A helical protein surface poses a mixed chemical problem: a binder has to cover nonpolar side chains while accommodating the polar and charged groups between them. On this tetratricopeptide repeat protein from Chitinimonas, leucines and phenylalanines shared the site with an asparagine, a glutamate and several arginines.

Target sequence: MGPWPGAAAVGEPLSSDTIRLLTEIGFAAAGRGLMAEAETIFSGLALLRPEAAFPYIGLAITRLNAGQPDEAVRVLERDGLSRCPGNIEIRVFLGLALRLARRGSESDKILLAVLAEAADHDAARLARALLGSP

Starting nanobody (VHH): QVQLQESGGGLVQAGGSLRLSCAGSGRTSSILVMAWFRQAPGKEREFVSSITWRSGHTVYRDSVKGRFTIARDNAANAVYLQMNSLKPEDTAVYYCAALDFLDMELYWGQGTQVTVSS

Modelled complex:
């Protein structure tokens, strides 16, 4: 019986399965309009995984669902790209948020840069659709 | 995955009106935005209008602003495009689209033809 709980139980970071489950719960809350709950989950995930993009995308989606596209822009620019410079997914969501904020010129600039840099990335499909290109 | 069914297209005289409908089924819980796009023969598909599903926030292409109105019916999982003061340049296949934020995919309906005769 060892004298201690396994090393995995003491001081170990949350498992990848636990992070994934929390992320799924956060997106479900965002989809249901549970803004305070989604924000709590994604803010916590940002503390646990500050260099990962998904917490900032989750916070932005929460703001977009609440009809606050300018707040989504701020989260993606100030927090997301600061912690994840150049991240393609964050930049595509920033383009979406800018468009929903009626800032189309700024959106086009960012989305065109994504296509020039990473046309083969999965998120480039959304960038093309937002720009009106097949 | 969401499935989209458009209806309401047809032939109308310049100055007339049409109302397009798009019914969503399947997975709709993670839809962020519903939108209308259109594609005229020989041209690229272009954005027409969008509505944020939960908030009702709308965006319009400049050329349709004041003539077209997008609306949603959350209980029916449907979005509508009321098109007034139609012009021949509005002639196109109109597509309903839904952006799912879980997989970052834009899902498309089959399209409905709108033809505006002068």
């Amino acid at each position: 019986m060892g004298p201690w709980p396994g090393a995995a139980a003491v001081g170990e970071p949350l498992s990848s399965d636990t992070i994934r489950l929390l992320t799924e719960i956060g997106f479900a809350a965002a989809g249901r309009g549970l803004m305070a709950e989604a924000e709590t989950i994604f803010s916590g995930l940002a503390l646990l995984r500050p260099e990962a993009a998904f917490p900032y995308i989750g916070l932005a989606i929460t703001r977009l669902n609440a009809g606050q596209p300018d707040e989504a822009v701020r989260v993606l620019e100030r927090d997301g790209l600061s912690r994840c410079p150049g991240n393609i997914e964050i930049r595509v969501f920033l383009g979406l948020a800018l468009r929903l904020a009626r800032r189309g010129s700024e959106s086009d600039k960012i989305l065109l840069a994504v296509l020039a840099e990473a046309a083969d990335h999965d998120a480039a499909r959304l960038a093309r659709a937002l720009l009106g290109s097949p | 995955q969401v499935q989209l069914q458009e209806s309401g297209g047809g032939l109308v005289q310049a100055g007339g009106s049409l109302r397009l409908s798009c019914a969503g089924s399947g997975r709709t819980s993670s839809i962020l935005v519903m939108a209308w796009f259109r594609q005229a023969p020989g041209k690229e598909r272009e954005f027409v209008s969008s509505i944020t599903w939960r908030s009702g926030h709308t965006v319009y292409r400049d050329s349709v602003k004041g003539r077209f109105t997008i609306a949603r019916d959350n209980a029916a999982n449907a979005v509508y495009l009321q098109m007034n003061s139609l012009k021949p340049e509005d002639t196109a296949v109109y597509y309903c689209a839904a952006l799912d934020f879980l997989d970052m995919e834009l899902y498309w309906g089959q399209g409905t033809q709108v033809t505006v005769s002068s």

Nothing here rests on binding measurements; every structure and outcome was predicted. At each step, a script made replacements in the parent sequence, meaning the best design so far. Residues are numbered sequentially along each chain, rather than by an antibody convention.

## Step 1: Leu32Tyr

In the binder's CDR1, Leu32 rested against the target's Leu64 and Asn65. With Leu32Tyr, predicted affinity fell sharply. The variant could not be placed reliably on the target, so no contacts explained the loss, though a rigid phenol ring may have fitted poorly where leucine had sat.

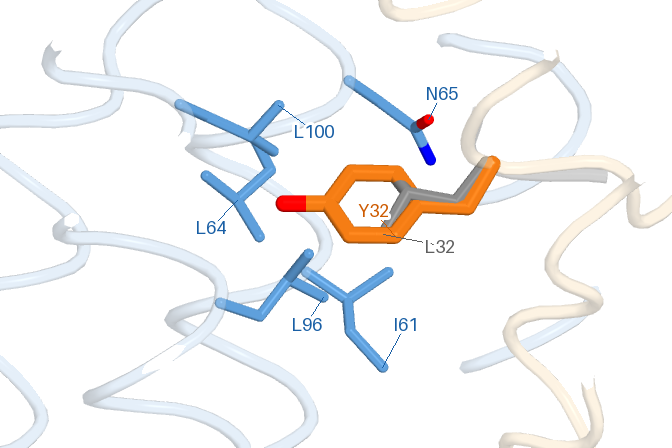
Leu32Tyr laid onto the parent's pose, with the old side chain gray, the new one orange, and target residues including Leu64 and Asn65 blue. These views use one predicted model apiece and draw its polar contacts as dashes; the text counts only contacts that most of the models share.

## Step 2: Leu32Ile

Leu32Ile offered the target's Leu64 and Asn65 an isomer of the original side chain. Predicted affinity again fell steeply, and no dependable binding arrangement emerged. Isoleucine is similarly greasy but branches closer to the backbone, which suggested that shape mattered here.

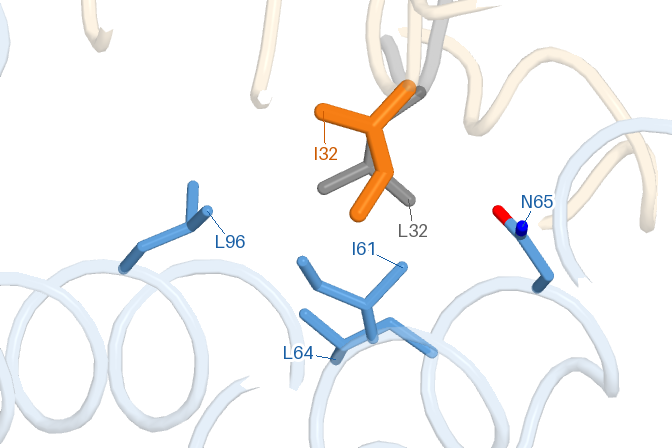
Leu32Ile beside the target's Ile61, Leu64, Asn65 and Leu96.

## Step 3: Leu106Phe

Leu106 in CDR3 only grazed the target's Ala129. Leu106Phe raised predicted affinity and entered the parent sequence. The ring lay against the target's Leu126, Ala129 and Leu130, probably covering a nonpolar stretch of helix that leucine had hardly reached.

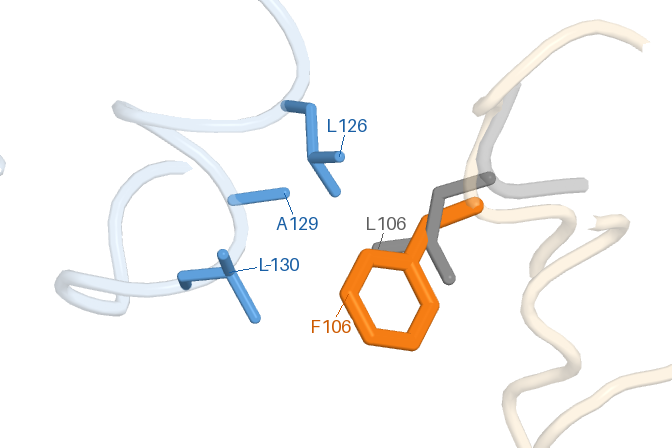
Leu106Phe with the target's Leu126, Ala129 and Leu130.

## Step 4: Arg54Leu and Phe106Met

Arg54Leu replaced a CDR2 arginine that hydrogen-bonded to the backbone of the target's Arg32 and leaned on that residue, Gly33 and Asn65. Alongside it, Phe106Met exchanged the ring just added. Predicted affinity rose, and both replacements were carried forward.

Leu54 settled against the target's Gly31 and Asn65, while Met106 retained only Ala129, and the binder's Phe101 lost touch with the target's Ala30. Removing a positive charge beside a target arginine may have helped, but neither replacement was tested alone.

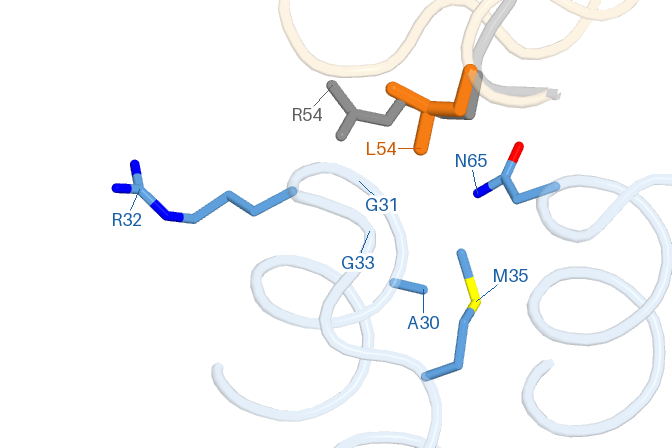
Arg54Leu among the target's Gly31, Arg32, Gly33 and Asn65.

## Step 5: Ser55Phe

Ser55Phe put an aromatic ring where a CDR2 serine had touched the target's Ala66. The result was a large fall in predicted affinity. With no trustworthy model of the complex, the cause stayed uncertain; this part of the loop may have depended on serine's size and backbone preferences.

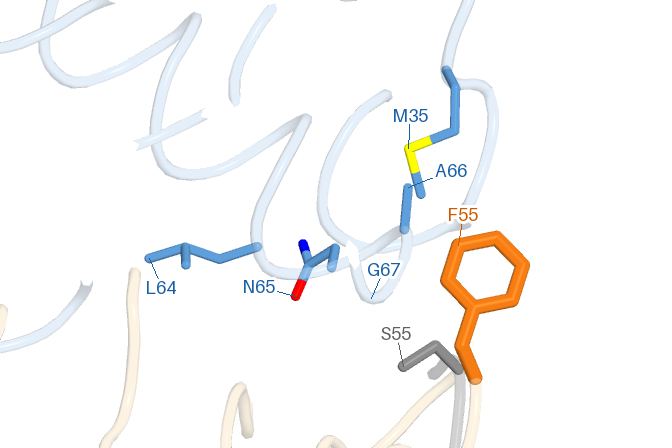
Ser55Phe overlaid on the parent's pose, near the target's Asn65, Ala66 and Gly67.

## Step 6: Ser55Gly

Ser55Gly removed the side chain that met the target's Ala66. Predicted affinity fell heavily. Gly55 formed a backbone-to-backbone hydrogen bond with the target's Asn65, but the binder's Leu32 and Thr52 both lost contact with that asparagine. The binder's Lys65 also came near the target's like-charged Arg102. Glycine's flexibility may have let the loop settle less favorably.

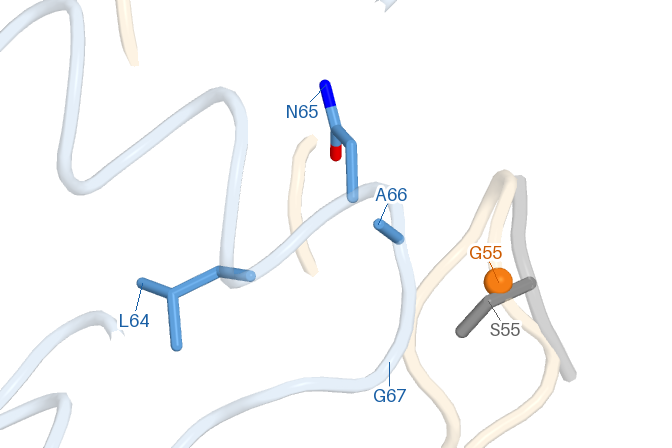
Ser55Gly next to the target's Leu64, Asn65, Ala66 and Gly67.

## Step 7: Thr52Ile and Ser55Leu

In CDR2, Thr52 touched the target's Asn65, and Ser55 its Ala66. When Thr52Ile and Ser55Leu made both larger and nonpolar, predicted affinity fell far below that of the parent sequence. No convincing pose was found. Crowding or lost hydroxyl groups were plausible causes, though the two replacements could not be judged separately.

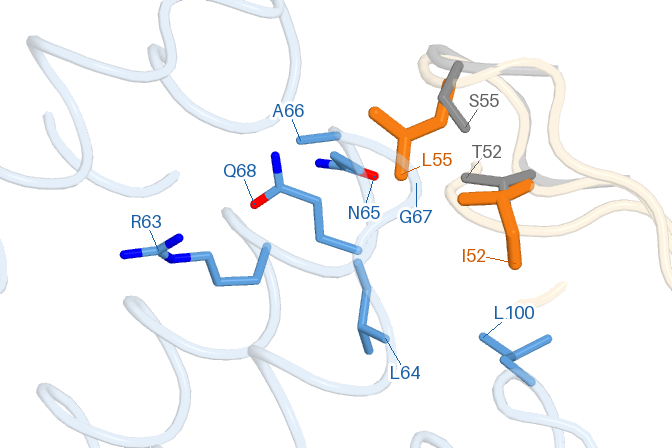
Thr52Ile and Ser55Leu laid onto the parent's pose, by the target's Leu64, Asn65 and Ala66.

## Step 8: Phe101Tyr and Met106Leu

Phe101Tyr added a hydroxyl to the CDR3 ring seated on the target's Phe27, Gly31 and Ile61, while Met106Leu restored the original residue beside its Ala129. Together they brought a steep fall in predicted affinity.

Tyr101 stayed against the target's Phe27 and Ile61 and hydrogen-bonded to the backbone of Phe27 and Gly31. Leu106 scarcely reached Ala129, and the binder's Lys65 approached the target's Arg102. The new hydrogen bonds may not have repaid the cost of taking a hydroxyl out of water, but either replacement could have driven the loss.

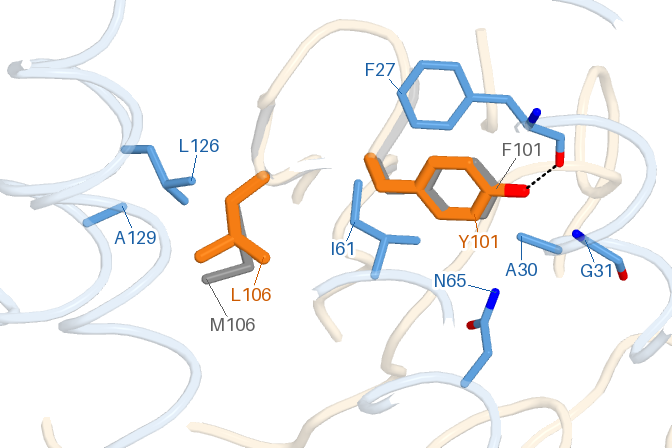
Phe101Tyr and Met106Leu with the target's Phe27, Gly31, Ile61 and Ala129.

## Step 9: Phe101Trp

Phe101Trp enlarged the ring facing the target's Phe27, Gly31 and Ile61, and predicted affinity fell. Tryptophan kept Phe27 and Ile61 but lost Gly31. The binder's Leu102 also came away from Phe27, and its Lys65 neared the target's Arg102. The broader ring seemed to disturb the surrounding fit.

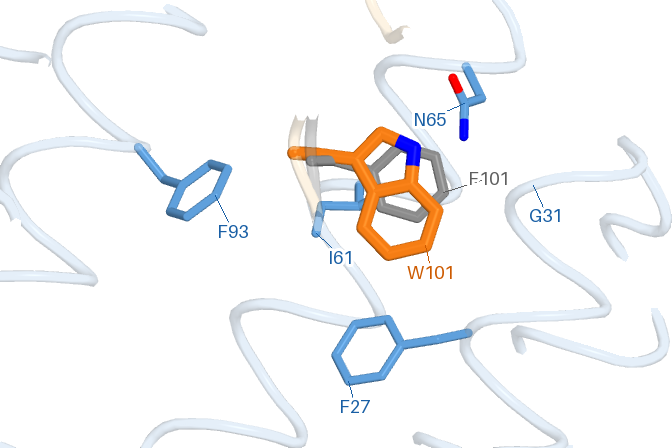
Phe101Trp near the target's Phe27, Gly31 and Ile61.

## Step 10: Leu32Phe

Leu32Phe placed a wholly nonpolar ring at the CDR1 position that met the target's Leu64 and Asn65. Predicted affinity fell markedly, leaving no reliable complex to inspect. Tyrosine's hydroxyl was therefore unlikely to explain step 1 by itself; a preference for leucine's shape fitted all three replacements.

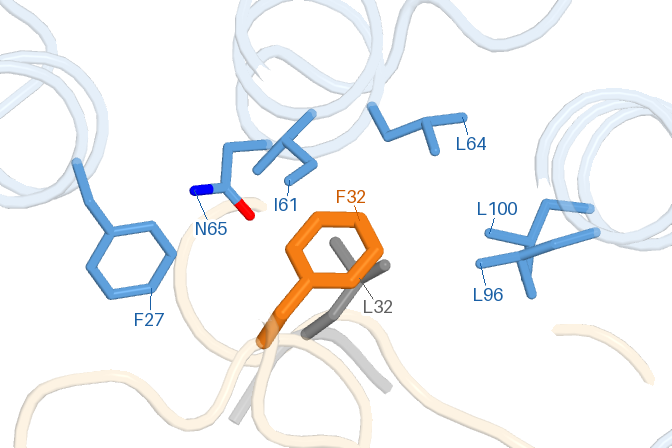
Leu32Phe amid the target's Ile61, Leu64, Asn65 and Leu100.

## Step 11: Phe101Arg

Phe101Arg swapped the ring on the target's Phe27, Gly31 and Ile61 for a flexible, charged chain. A fall in predicted affinity followed. Arg101 held only Ile61, and the binder's Leu99 and Leu102 lost the target's Leu126 and Phe27, respectively. Framework residues Phe37 and Arg45 reached the target's Gly132, with Arg45 also meeting Pro134, but this apparently did not offset the lost nonpolar packing.

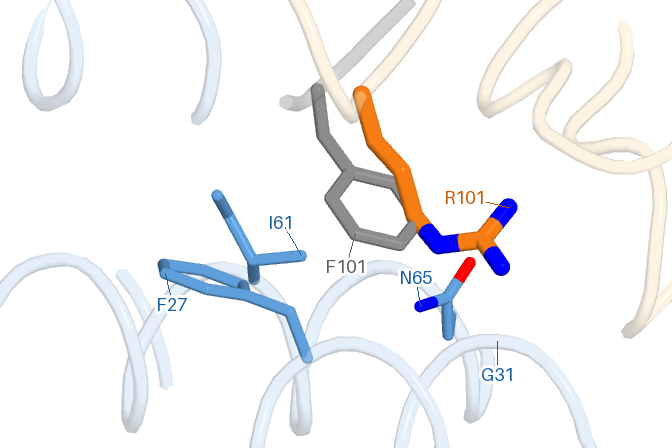
Phe101Arg with the target's Phe27, Gly31, Ile61 and Asn65.

## Step 12: Met104Arg

Met104 in CDR3 lay against the target's Phe93. With Met104Arg, predicted affinity rose, and the variant became the parent sequence. Arg104 kept Phe93 while pressing against the target's Glu89 and forming a salt bridge with it. Arginine probably suited this spot because its carbon chain could cover the ring while its tip met an opposite charge.

Elsewhere, the binder's Leu32 traded the target's Asn65 for Ile61, Val33 eased away from the target's Leu100, and framework Phe37 and Arg45 met the target's Gly132.

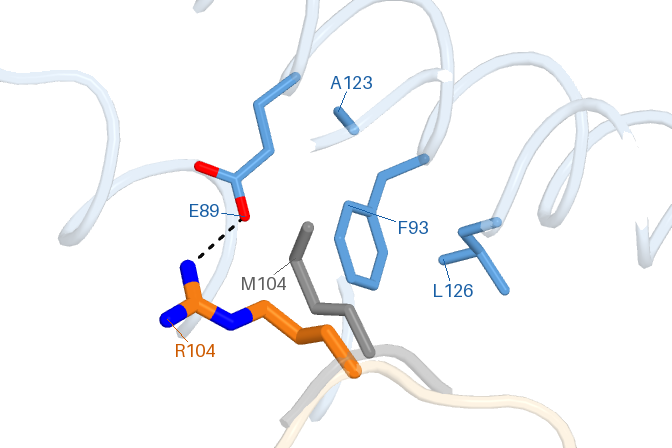
Met104Arg beside the target's Glu89 and Phe93.

## Step 13: Thr52Gly and Phe101Asn

Thr52Gly removed a side chain touching the target's Asn65, and Phe101Asn put a small amide in place of the ring on its Phe27, Gly31 and Ile61. Predicted affinity fell a long way. Neither new residue kept a consistent contact, and the nanobody adopted a different pose. Losing both footholds probably unseated it, although their separate shares were unknown.

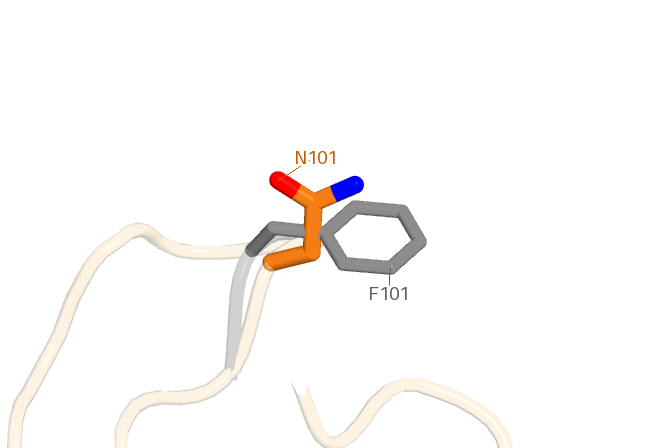
Phe101Asn with the parent binder laid onto the new pose, where no target residue was near enough to draw.

## Step 14: Val33Ile and His57Gly

Val33Ile enlarged a CDR1 residue that just brushed the target's Leu100, while His57Gly removed a CDR2 ring resting on its Pro69. Predicted affinity was essentially unchanged, and the parent sequence stayed as it was.

Ile33 packed against Leu100, Gly57 found no lasting partner, and the binder's Thr52 and Ser55 lost the target's Asn65 and Ala66. Gains and losses may have cancelled, or each may have mattered little.

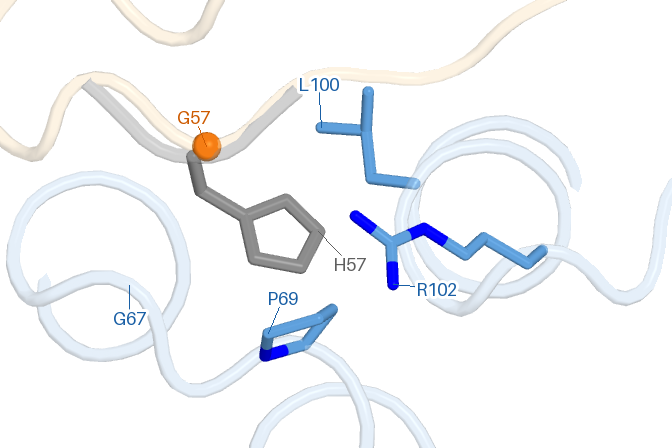
His57Gly near the target's Pro69, Leu100 and Arg102.

## Step 15: Leu99Ala

Leu99 in CDR3 bridged the target's Leu96 and Leu126. Trimming it with Leu99Ala made predicted affinity fall. Alanine maintained no contact with the target, presumably because a methyl group was too short to reach those leucines.

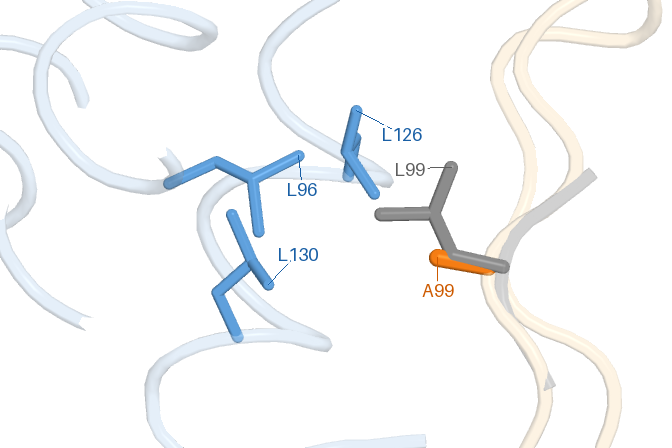
Leu99Ala facing the target's Leu96, Leu126 and Leu130.

## Step 16: Thr58Asp

Thr58 in CDR2 used its backbone to hydrogen-bond with the target's Arg102. After Thr58Asp, predicted affinity held about level, and the replacement was not kept. Asp58 preserved that bond and added a salt bridge to the same arginine. The attraction may have been balanced by the cost of stripping water from both charges.

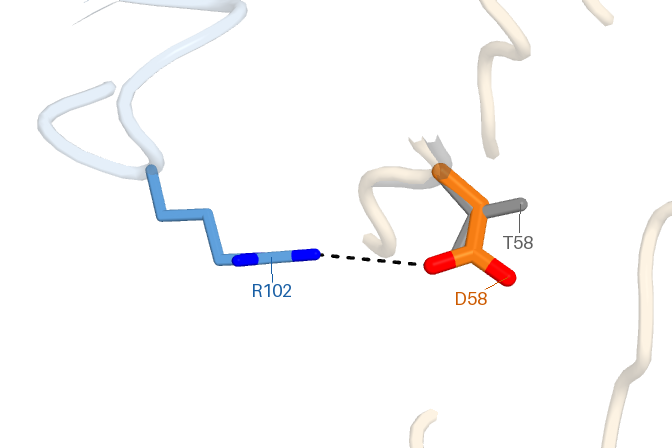
Thr58Asp with the target's Arg102.

## What the predictions favored

The best design came from step 12 and carried Arg54Leu, Met104Arg and Leu106Met. Its predicted affinity was far above that of the starting nanobody, and its interface was modelled with confidence.

Final sequence: QVQLQESGGGLVQAGGSLRLSCAGSGRTSSILVMAWFRQAPGKEREFVSSITWLSGHTVYRDSVKGRFTIARDNAANAVYLQMNSLKPEDTAVYYCAALDFLDREMYWGQGTQVTVSS

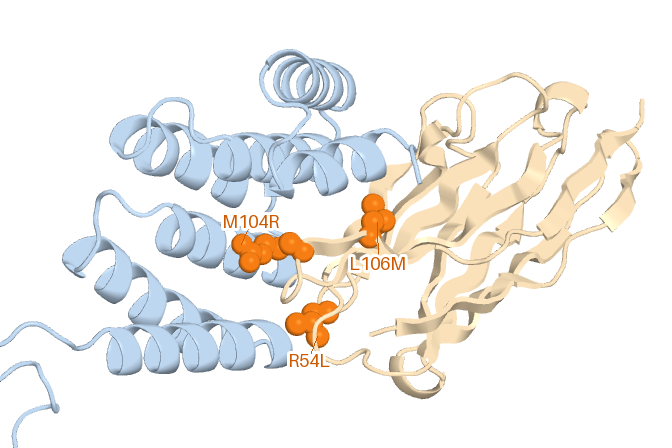
The whole final complex, with the target pale blue, the binder pale orange and side chains that differ from the start as orange spheres.

The predictions favored a closely fitted nonpolar core on the binder: Leu32 against the target's Ile61 and Leu64, Leu99 across its Leu96 and Leu126, and Phe101 on its Phe27, Gly31 and Ile61. At binder position 106, phenylalanine did better than leucine beside the target's Ala129. Methionine there, like leucine at 54, was supported only as part of a pair.

Charge was favored where it came with packing, as with the binder's Arg104 on the target's Glu89 and Phe93. The binder's Glu105 paired with the target's Arg125 but was never varied, and an extra salt bridge from position 58 brought no clear gain.

The predictions argued against aromatic rings or isoleucine at binder position 32, shortening Leu99, and larger or more polar substitutes for Phe101. Beside the target's Asn65 and Ala66, they favored keeping the binder's small, polar Ser55 over either bulk or glycine, and probably Thr52 too, although it was only ever replaced together with another residue.